Scientist: The target is a nucleoside diphosphate kinase regulator from Bacteria, and the binder is a nanobody.
Target sequence: MIKRKIYITEKDKVKLRNLFGKTLGMSNNDLKSMKELLEEIERAEVMTDENIDETVITMNSTFVVEDINTHKEYDYTIVYPEFADSSKNKISILAPVGTALLGYKVGDIVEWSVPAGKRKFRIKEMLYQPEAAVKSLNKVK
Starting binder sequence: QVQLVESGGGLVQVGGSLRLSCVVSGSSISLFDMGWYRQAPGKRREMVADIPTFDRTKYAGSVKGRFTISRDNAKKTSYLQMNNVKPEDTGVYYCRLLDLPPYWGQGTQVTVSS

Computed backbone of the complex, before any changes:
Amino acid sequence: MIKRKIYITEKDKVKLRNLFGKTLGMSNNDLKSMKELLEEIERAEVMTDENIDETVITMNSTFVVEDINTHKEYDYTIVYPEFADSSKNKISILAPVGTALLGYKVGDIVEWSVPAGKRKFRIKEMLYQPEAAVKSLNKVK
Amino acid sequence: QVQLVESGGGLVQVGGSLRLSCVVSGSSISLFDMGWYRQAPGKRREMVADIPTFDRTKYAGSVKGRFTISRDNAKKTSYLQMNNVKPEDTGVYYCRLLDLPPYWGQGTQVTVSS
């Protein structure tokens, strides 16, 4: 079966591999989500910061998702675990939402499995991508 | 199917203590950030405390040093220990499980009396 490819920067790939090293000793249940993310990262198309499309969800990107059925919208930022802050919708990459969304891009539809069944969400809008912000600054001259 | 049920609210005297519990059914909580929020009448819901899965807890400045958030993943429960309560702590307290979409409990009333 051919699994869907995602996009990731080289810097994010390195940092995520280091994160797995720091989380050794977690329970087997916690490691399942992390192992799934690692497999996805190893299959990912690796891009430079300069070449990654500005609509791709990278680490520290802020974006809008839309539930396809209800049309409700939610703003999220995917962060490394030490920067998680649920009051600002900063979700750890190790949480299921982060695992499901990293590396997809605006326009993609993502299936999300919850105990109540499957839900489909559209990645509707990129509000902030760090790589794009840096490129805007570097375009001076 | 995911439900959050808060309990432990009620009347408490100024300077007293109260412990709130939030029991989650229909999901594990081990990979999700959880938090406690409160809403006084006529005001916006505000964050009180946040407990991430993999990082340290965070508190609103107004409760820091007085309130403590904790969790028991095996019991699917988050706790909010409220010490040295003040009149401004009065409100409905909600727990939140941050998923897509976020899940909220129905809330538990806390009333601080002089």
The structures are modelled, and every verdict on binding comes from a computed interface score, not from a measurement.

Scientist: Trial 1 makes two replacements in the binder, counting residues straight along its chain: D to A at position 33, in the first CDR loop, and K to W at position 58, in the second. D33 only grazes the target's A84, S86, K90 and S92, while K58's side chain hydrogen-bonds to the backbone of the target's A84. Would you expect this variant to bind less well than the starting design?

Colleague: Yes, weaker binding is predicted, so the starting design stays. The model finds no dependable placement for the new pair, so there are no new contacts to read. Tryptophan can't replace lysine's positive charge near the target's acidic E82 and D85, which may matter, but the two replacements can't be separated.

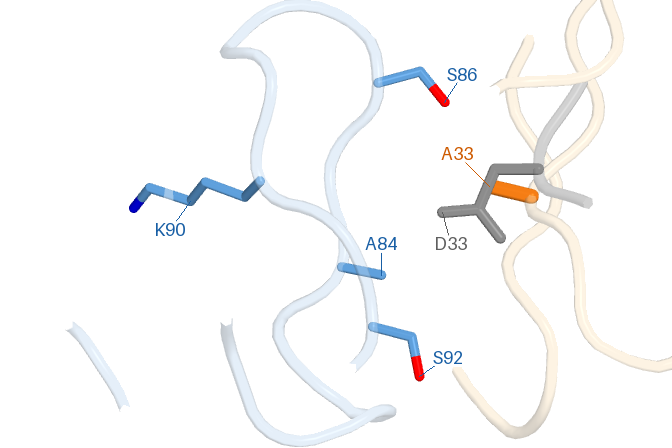
D to A at position 33, with the old side chain in gray, the new one in orange and the target's A84, S86, K90 and S92 in blue. Here and below, any dashes link polar atoms that lie close in one sampled model; a bond that most other predictions lack is treated as absent in the text.

Scientist: Trial 2 is D to F at position 99, in the third CDR loop. D99 makes a hydrogen bond through its own backbone to the target's Y76. Will the target be bound less tightly?

Colleague: Yes, less tightly, according to the prediction, and D99 is kept. The modelled complex is too uncertain to show what F99 touches. A likely factor is the swap of a small, charged side chain for a large, greasy one, which could disturb the loop even though the old bond came from the backbone.

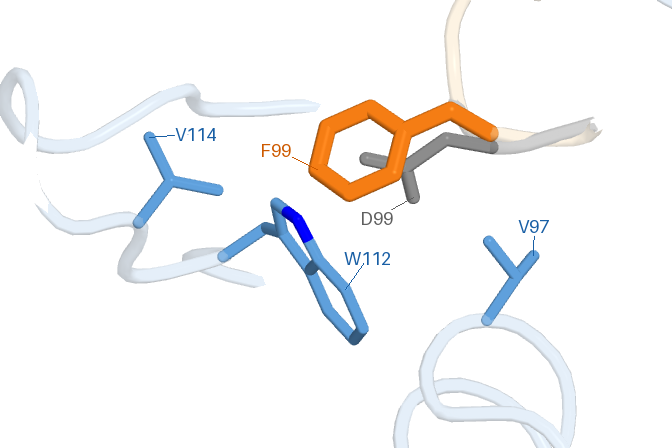
D to F at position 99, with the target's V97, W112 and V114.

Scientist: Trial 3 pairs D to W at position 55, in the second CDR loop, with R to H at position 96, in the third. D55 sits against the target's E82. R96 hydrogen-bonds through its side chain to the target's N89 and to the backbone of S86. Suppose both were present: would this become a poorer binder?

Colleague: No, a better one is predicted, and both replacements are carried forward. W55 now lies against the target's P81 and E82, while H96 makes only slight contact with S86. The binder's Y37, in the framework, gains hydrogen bonds to the side chain of S86 and the backbone of S87. Removing D55's negative charge from beside acidic E82 probably helps, though the pair shares the credit.

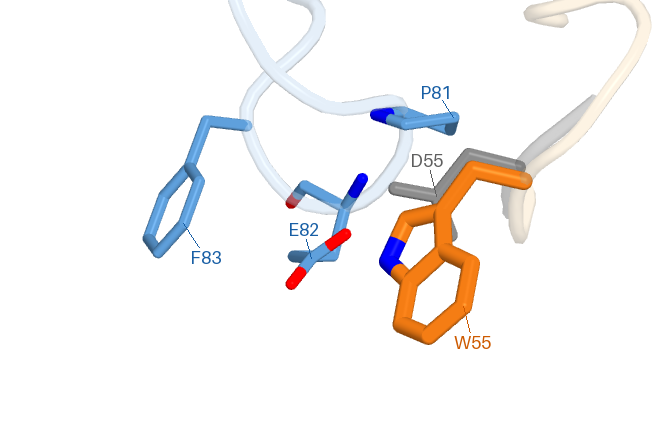
D to W at position 55, with the target's P81, E82 and F83.

Scientist: Trial 4 makes L to F at position 31, in the first CDR loop, and returns position 96 from H to R. L31 packs against the target's D30 and P96, and H96 just reaches S86. I'm deciding whether to order this variant. Does it bind better or worse than the best design so far?

Colleague: Worse; binding is predicted to drop, so L31 and H96 remain. Yet F31 reaches more of the target, touching M26, D30, M34 and P96, and R96 recovers its bonds to N89 and the backbone of S86. Y37 loses its bond to the S86 side chain. The contact list as a whole doesn't explain the drop, and neither replacement can be blamed alone.

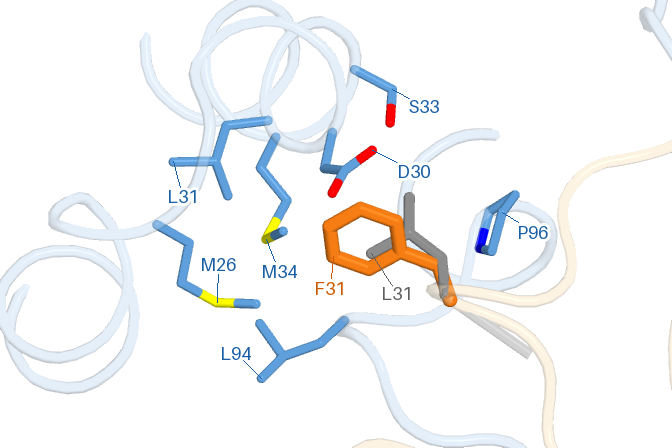
L to F at position 31, with the target's M26, D30, M34 and P96 among the residues drawn.

Scientist: Trial 5 is K to Y at position 58, in the second CDR loop. In the best design so far, K58 has no lasting contact with the target. Would one anticipate weaker binding?

Colleague: Yes, much weaker binding is anticipated by the model, and K58 stays. No trustworthy arrangement emerges with Y58, so its contacts are unknown. One plausible reason is charge: lysine is positive, the target's E82 and D85 are negative and close by, and tyrosine is neutral.

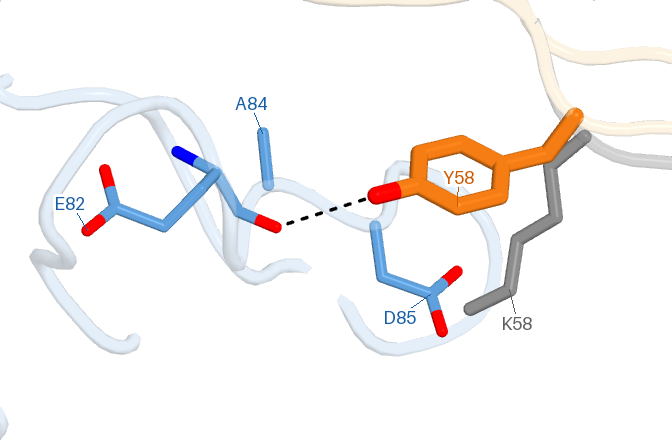
K to Y at position 58, with the target's E82, A84 and D85.

Scientist: Trial 6 is T to S at position 53, also in the second CDR loop. T53 holds no steady contact with the target. Will binding be less tight?

Colleague: No, about equally tight, by prediction. The best design so far is unchanged, with T53 in place. S53 makes no steady contact either, though the binder's L100 picks up the target's W112. The two side chains are both small and polar, so a small effect is unsurprising.

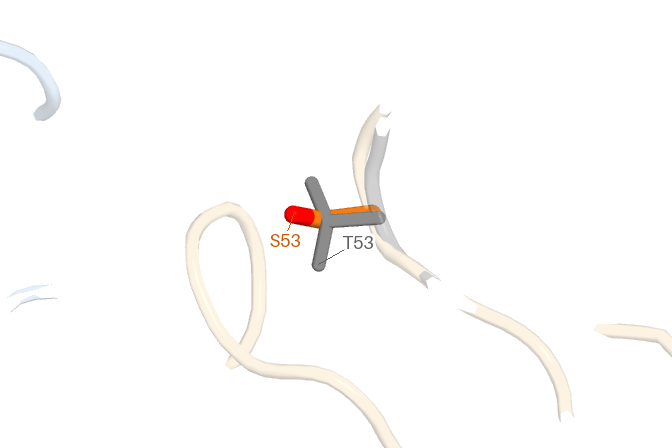
T to S at position 53, where no target residue is close enough to be drawn.

Scientist: Trial 7 is W to G at position 55. W55 lies against the target's P81 and E82. Would losing that side chain make a poorer binder?

Colleague: No, one about as good as before is predicted, and W55 is retained. G55 touches nothing steadily, and L31 loses P96 while Y37 loses its bond to S86. The neighbouring F54 gains P81, which may partly compensate. The tryptophan's contacts seem to add little by themselves.

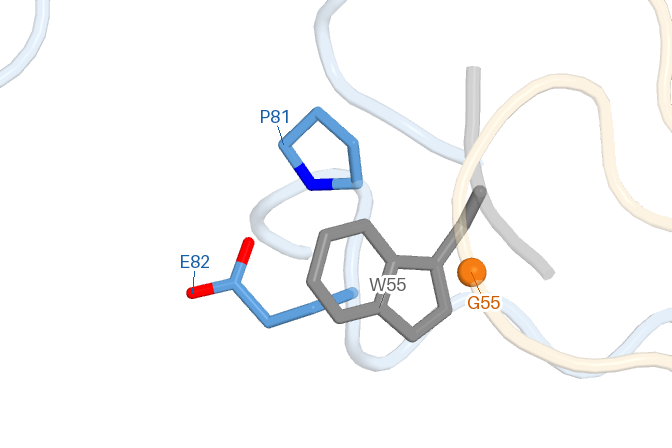
W to G at position 55, with the target's P81 and E82.

Scientist: Trial 8 combines L to F at position 31 with D to Y at position 99. L31 packs on the target's D30 and P96; D99 has its backbone hydrogen bond to Y76. If I ordered this variant, would it bind better or worse?

Colleague: Worse, and by a large margin, the model predicts. L31 and D99 are kept. The modelling gives no reliable view of either new residue. Y99 is another bulky aromatic where aspartate was, which may be part of the trouble, but F31 came with it.

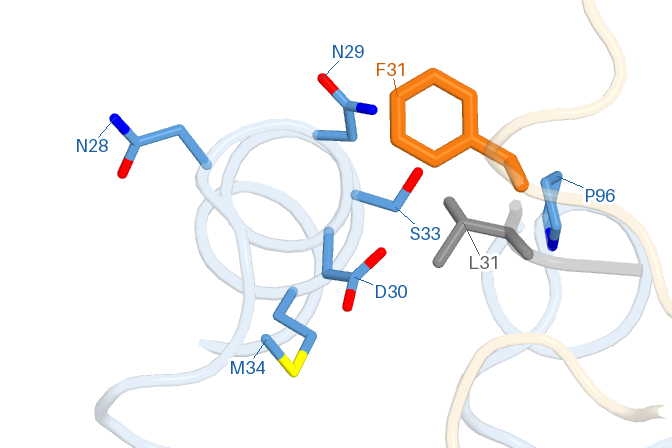
L to F at position 31, with the target's D30, M34 and P96 among the residues drawn.

Scientist: Trial 9 is L to I at position 100, in the third CDR loop. L100 packs among the target's V65, Y74, Y76, V97 and F121, and its backbone hydrogen-bonds to W112. Is weaker binding to be expected?

Colleague: Yes, weaker binding is expected from the prediction, so L100 stays. I100 still packs on Y74, Y76, V97 and F121, and now W112, but it loses V65 and the backbone bond. The whole binder also shifts on the target. Isoleucine is as greasy as leucine but differently branched, so shape is the likelier problem.

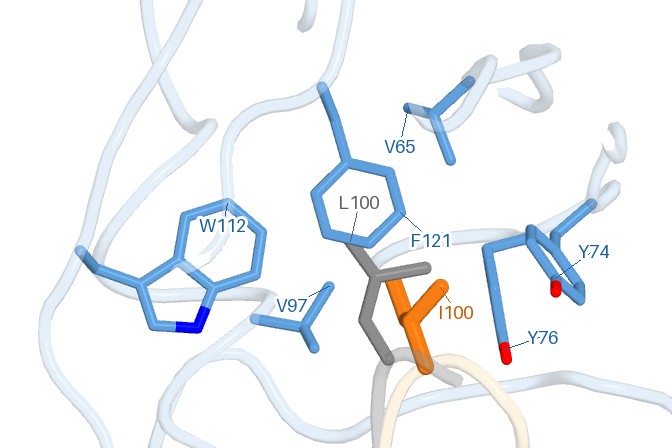
L to I at position 100, with the target's V65, Y74, Y76, V97, W112 and F121.

Scientist: Trial 10 pairs F to I at position 32 with D to N at position 33, both in the first CDR loop. F32 packs on the target's P96, and D33 is only marginally in touch with A84 and S92. Will the target be bound less tightly?

Colleague: No, more tightly, by prediction, and both replacements are carried forward. I32 has no steady contact, and N33 just brushes A84 and S86. Elsewhere V2 gains P115, T53 gains L94, and Y37 gains a bond to the backbone of S86, while L100 loses V65. The direct contacts don't explain the gain, and it can't be assigned to either replacement.

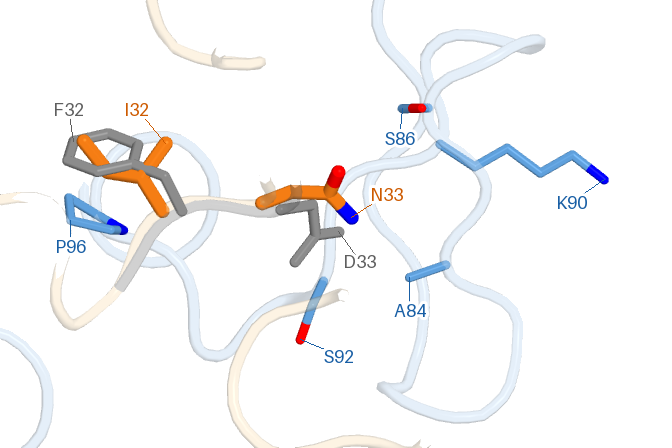
F to I at position 32 and D to N at position 33, with the target's A84, S86, K90, S92 and P96.

Scientist: Trial 11 is N to H at position 33. N33 has only slight contact with the target's A84 and S86. Suppose histidine were there: a poorer binder?

Colleague: No, a better one, as modelled, and H33 joins the best design so far. H33 packs on the target's A84, D85 and S86. I32 also gains P96, and L100 regains V65. The larger ring probably fills space that asparagine left open.

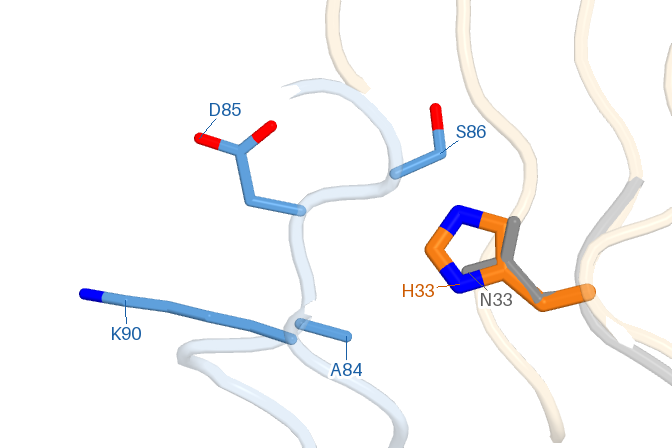
N to H at position 33, with the target's A84, D85, S86 and K90.

Scientist: Trial 12 makes S to T at position 30, in the first CDR loop, and D to E at position 50, in the second. S30 hydrogen-bonds to the target's D30. D50's side chain bonds to both the side chain and backbone of S86, despite sitting near the like-charged D85. Better or worse, if ordered?

Colleague: Far worse, by prediction, so S30 and D50 stay. No believable pose comes out, so the fate of those bonds is unknown. Glutamate keeps the charge but is longer, which may spoil a close fit at S86. The threonine can't be ruled out as a cause.

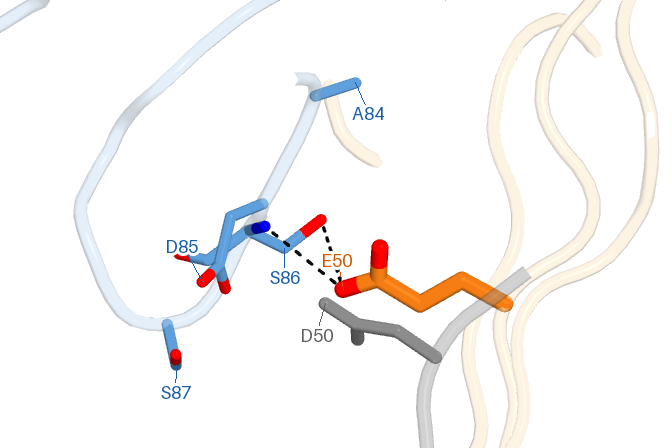
D to E at position 50, with the target's A84, D85, S86 and S87.

Scientist: Trial 13 makes L to Y at position 100 and P to L at position 102, both in the third CDR loop. L100 packs on the target's V65, Y74, Y76, V97, W112 and F121 and has its backbone bond to W112; P102 packs on Y74. Would one anticipate weaker binding?

Colleague: Yes, far weaker binding is predicted, and L100 and P102 remain. The binder shifts, and Y100 packs instead on P96, V114 and P115. L102 keeps Y74, but L31 and I32 both lose P96. Tyrosine is probably too large and polar for leucine's greasy pocket, though the replacements were made together.

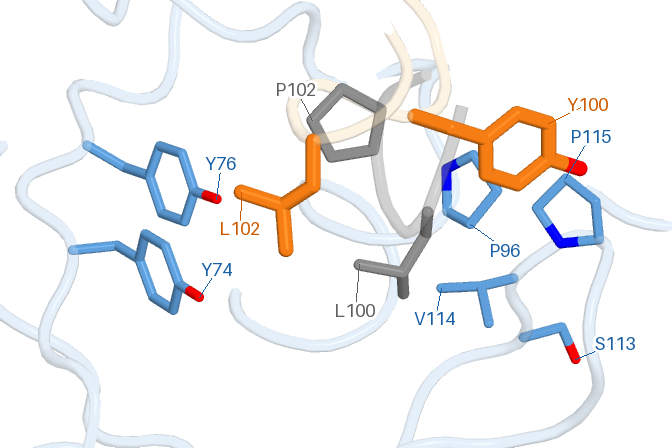
L to Y at position 100 and P to L at position 102, the old binder laid onto the new pose, with the target's Y74, Y76, P96, V114 and P115 among the residues drawn.

Scientist: Trial 14 is H to R at position 33. H33 packs on the target's A84, D85 and S86. Will binding be less tight?

Colleague: Yes, much less tight, the prediction says, and H33 stays. The model can't place the complex with any certainty. Arginine is longer than histidine, so it may not fit the same space, even with acidic D85 nearby.

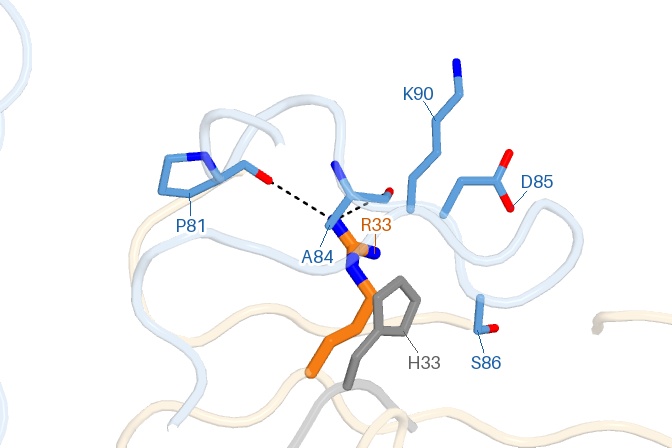
H to R at position 33, with the target's P81, A84, D85, S86 and K90.

Scientist: Trial 15 makes L to I at position 98 and D to S at position 99. L98 packs on the target's S86 and I91, and D99 has its backbone bond to Y76. Would this be a poorer binder?

Colleague: Yes, a poorer one is predicted, and neither replacement is kept. I98 still packs on S86 and I91, and S99 still makes the backbone bond. What goes is L100's packing on Y76 and W112, so the pair may disturb its neighbour. Which replacement does so is unresolved.

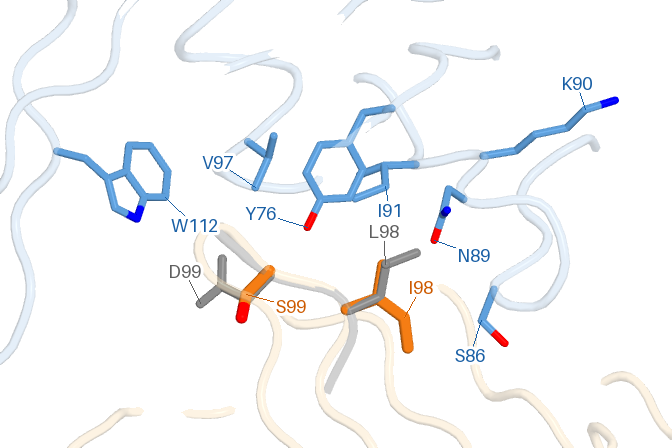
L to I at position 98 and D to S at position 99, with the target's Y76, S86, I91, V97 and W112 among the residues drawn.

Scientist: Which design stands at the end?

Colleague: The one from trial 11, carrying I32, H33, W55 and H96. It is predicted to bind far better than the starting design.
Final binder sequence: QVQLVESGGGLVQVGGSLRLSCVVSGSSISLIHMGWYRQAPGKRREMVADIPTFWRTKYAGSVKGRFTISRDNAKKTSYLQMNNVKPEDTGVYYCHLLDLPPYWGQGTQVTVSS

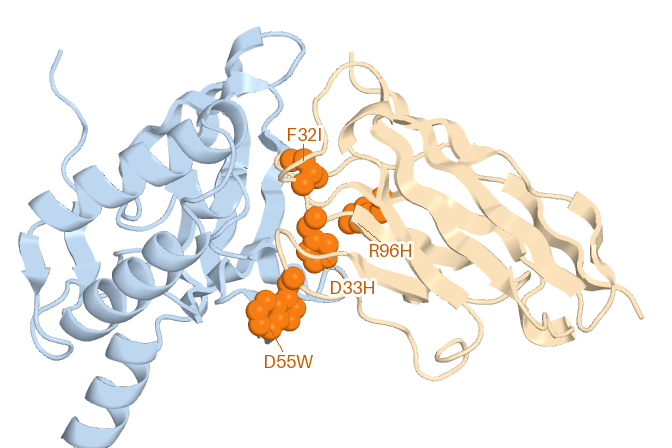
The whole final complex, target in pale blue and binder in pale orange, with the side chains that differ from the start as orange spheres.

Scientist: So what does this target want from a binder?

Colleague: The predictions favor a greasy side chain of leucine's shape at position 100, filling the pocket formed by V65, Y74, Y76, V97, W112 and F121. Isoleucine alone weakens predicted binding, and tyrosine fares far worse alongside a second replacement. Next door, keep D99: phenylalanine hurts by itself, and tyrosine and serine each sat in a losing pair.

At position 33, they favor a mid-sized ring such as histidine against A84, D85 and S86; asparagine does less, and arginine is far worse. At 58, keep the positive lysine near E82 and D85 and avoid large neutral aromatics. D50, with its bonds to S86, also looks worth keeping, though glutamate was tried only together with T30.

Positions 53 and 55 look forgiving, since serine and glycine there cost almost nothing. That hints that H96 mattered more than W55 in trial 3, but no trial isolates it. The value of I32, and the harm of phenylalanine at 31, are equally unsettled, because each was tried only in company.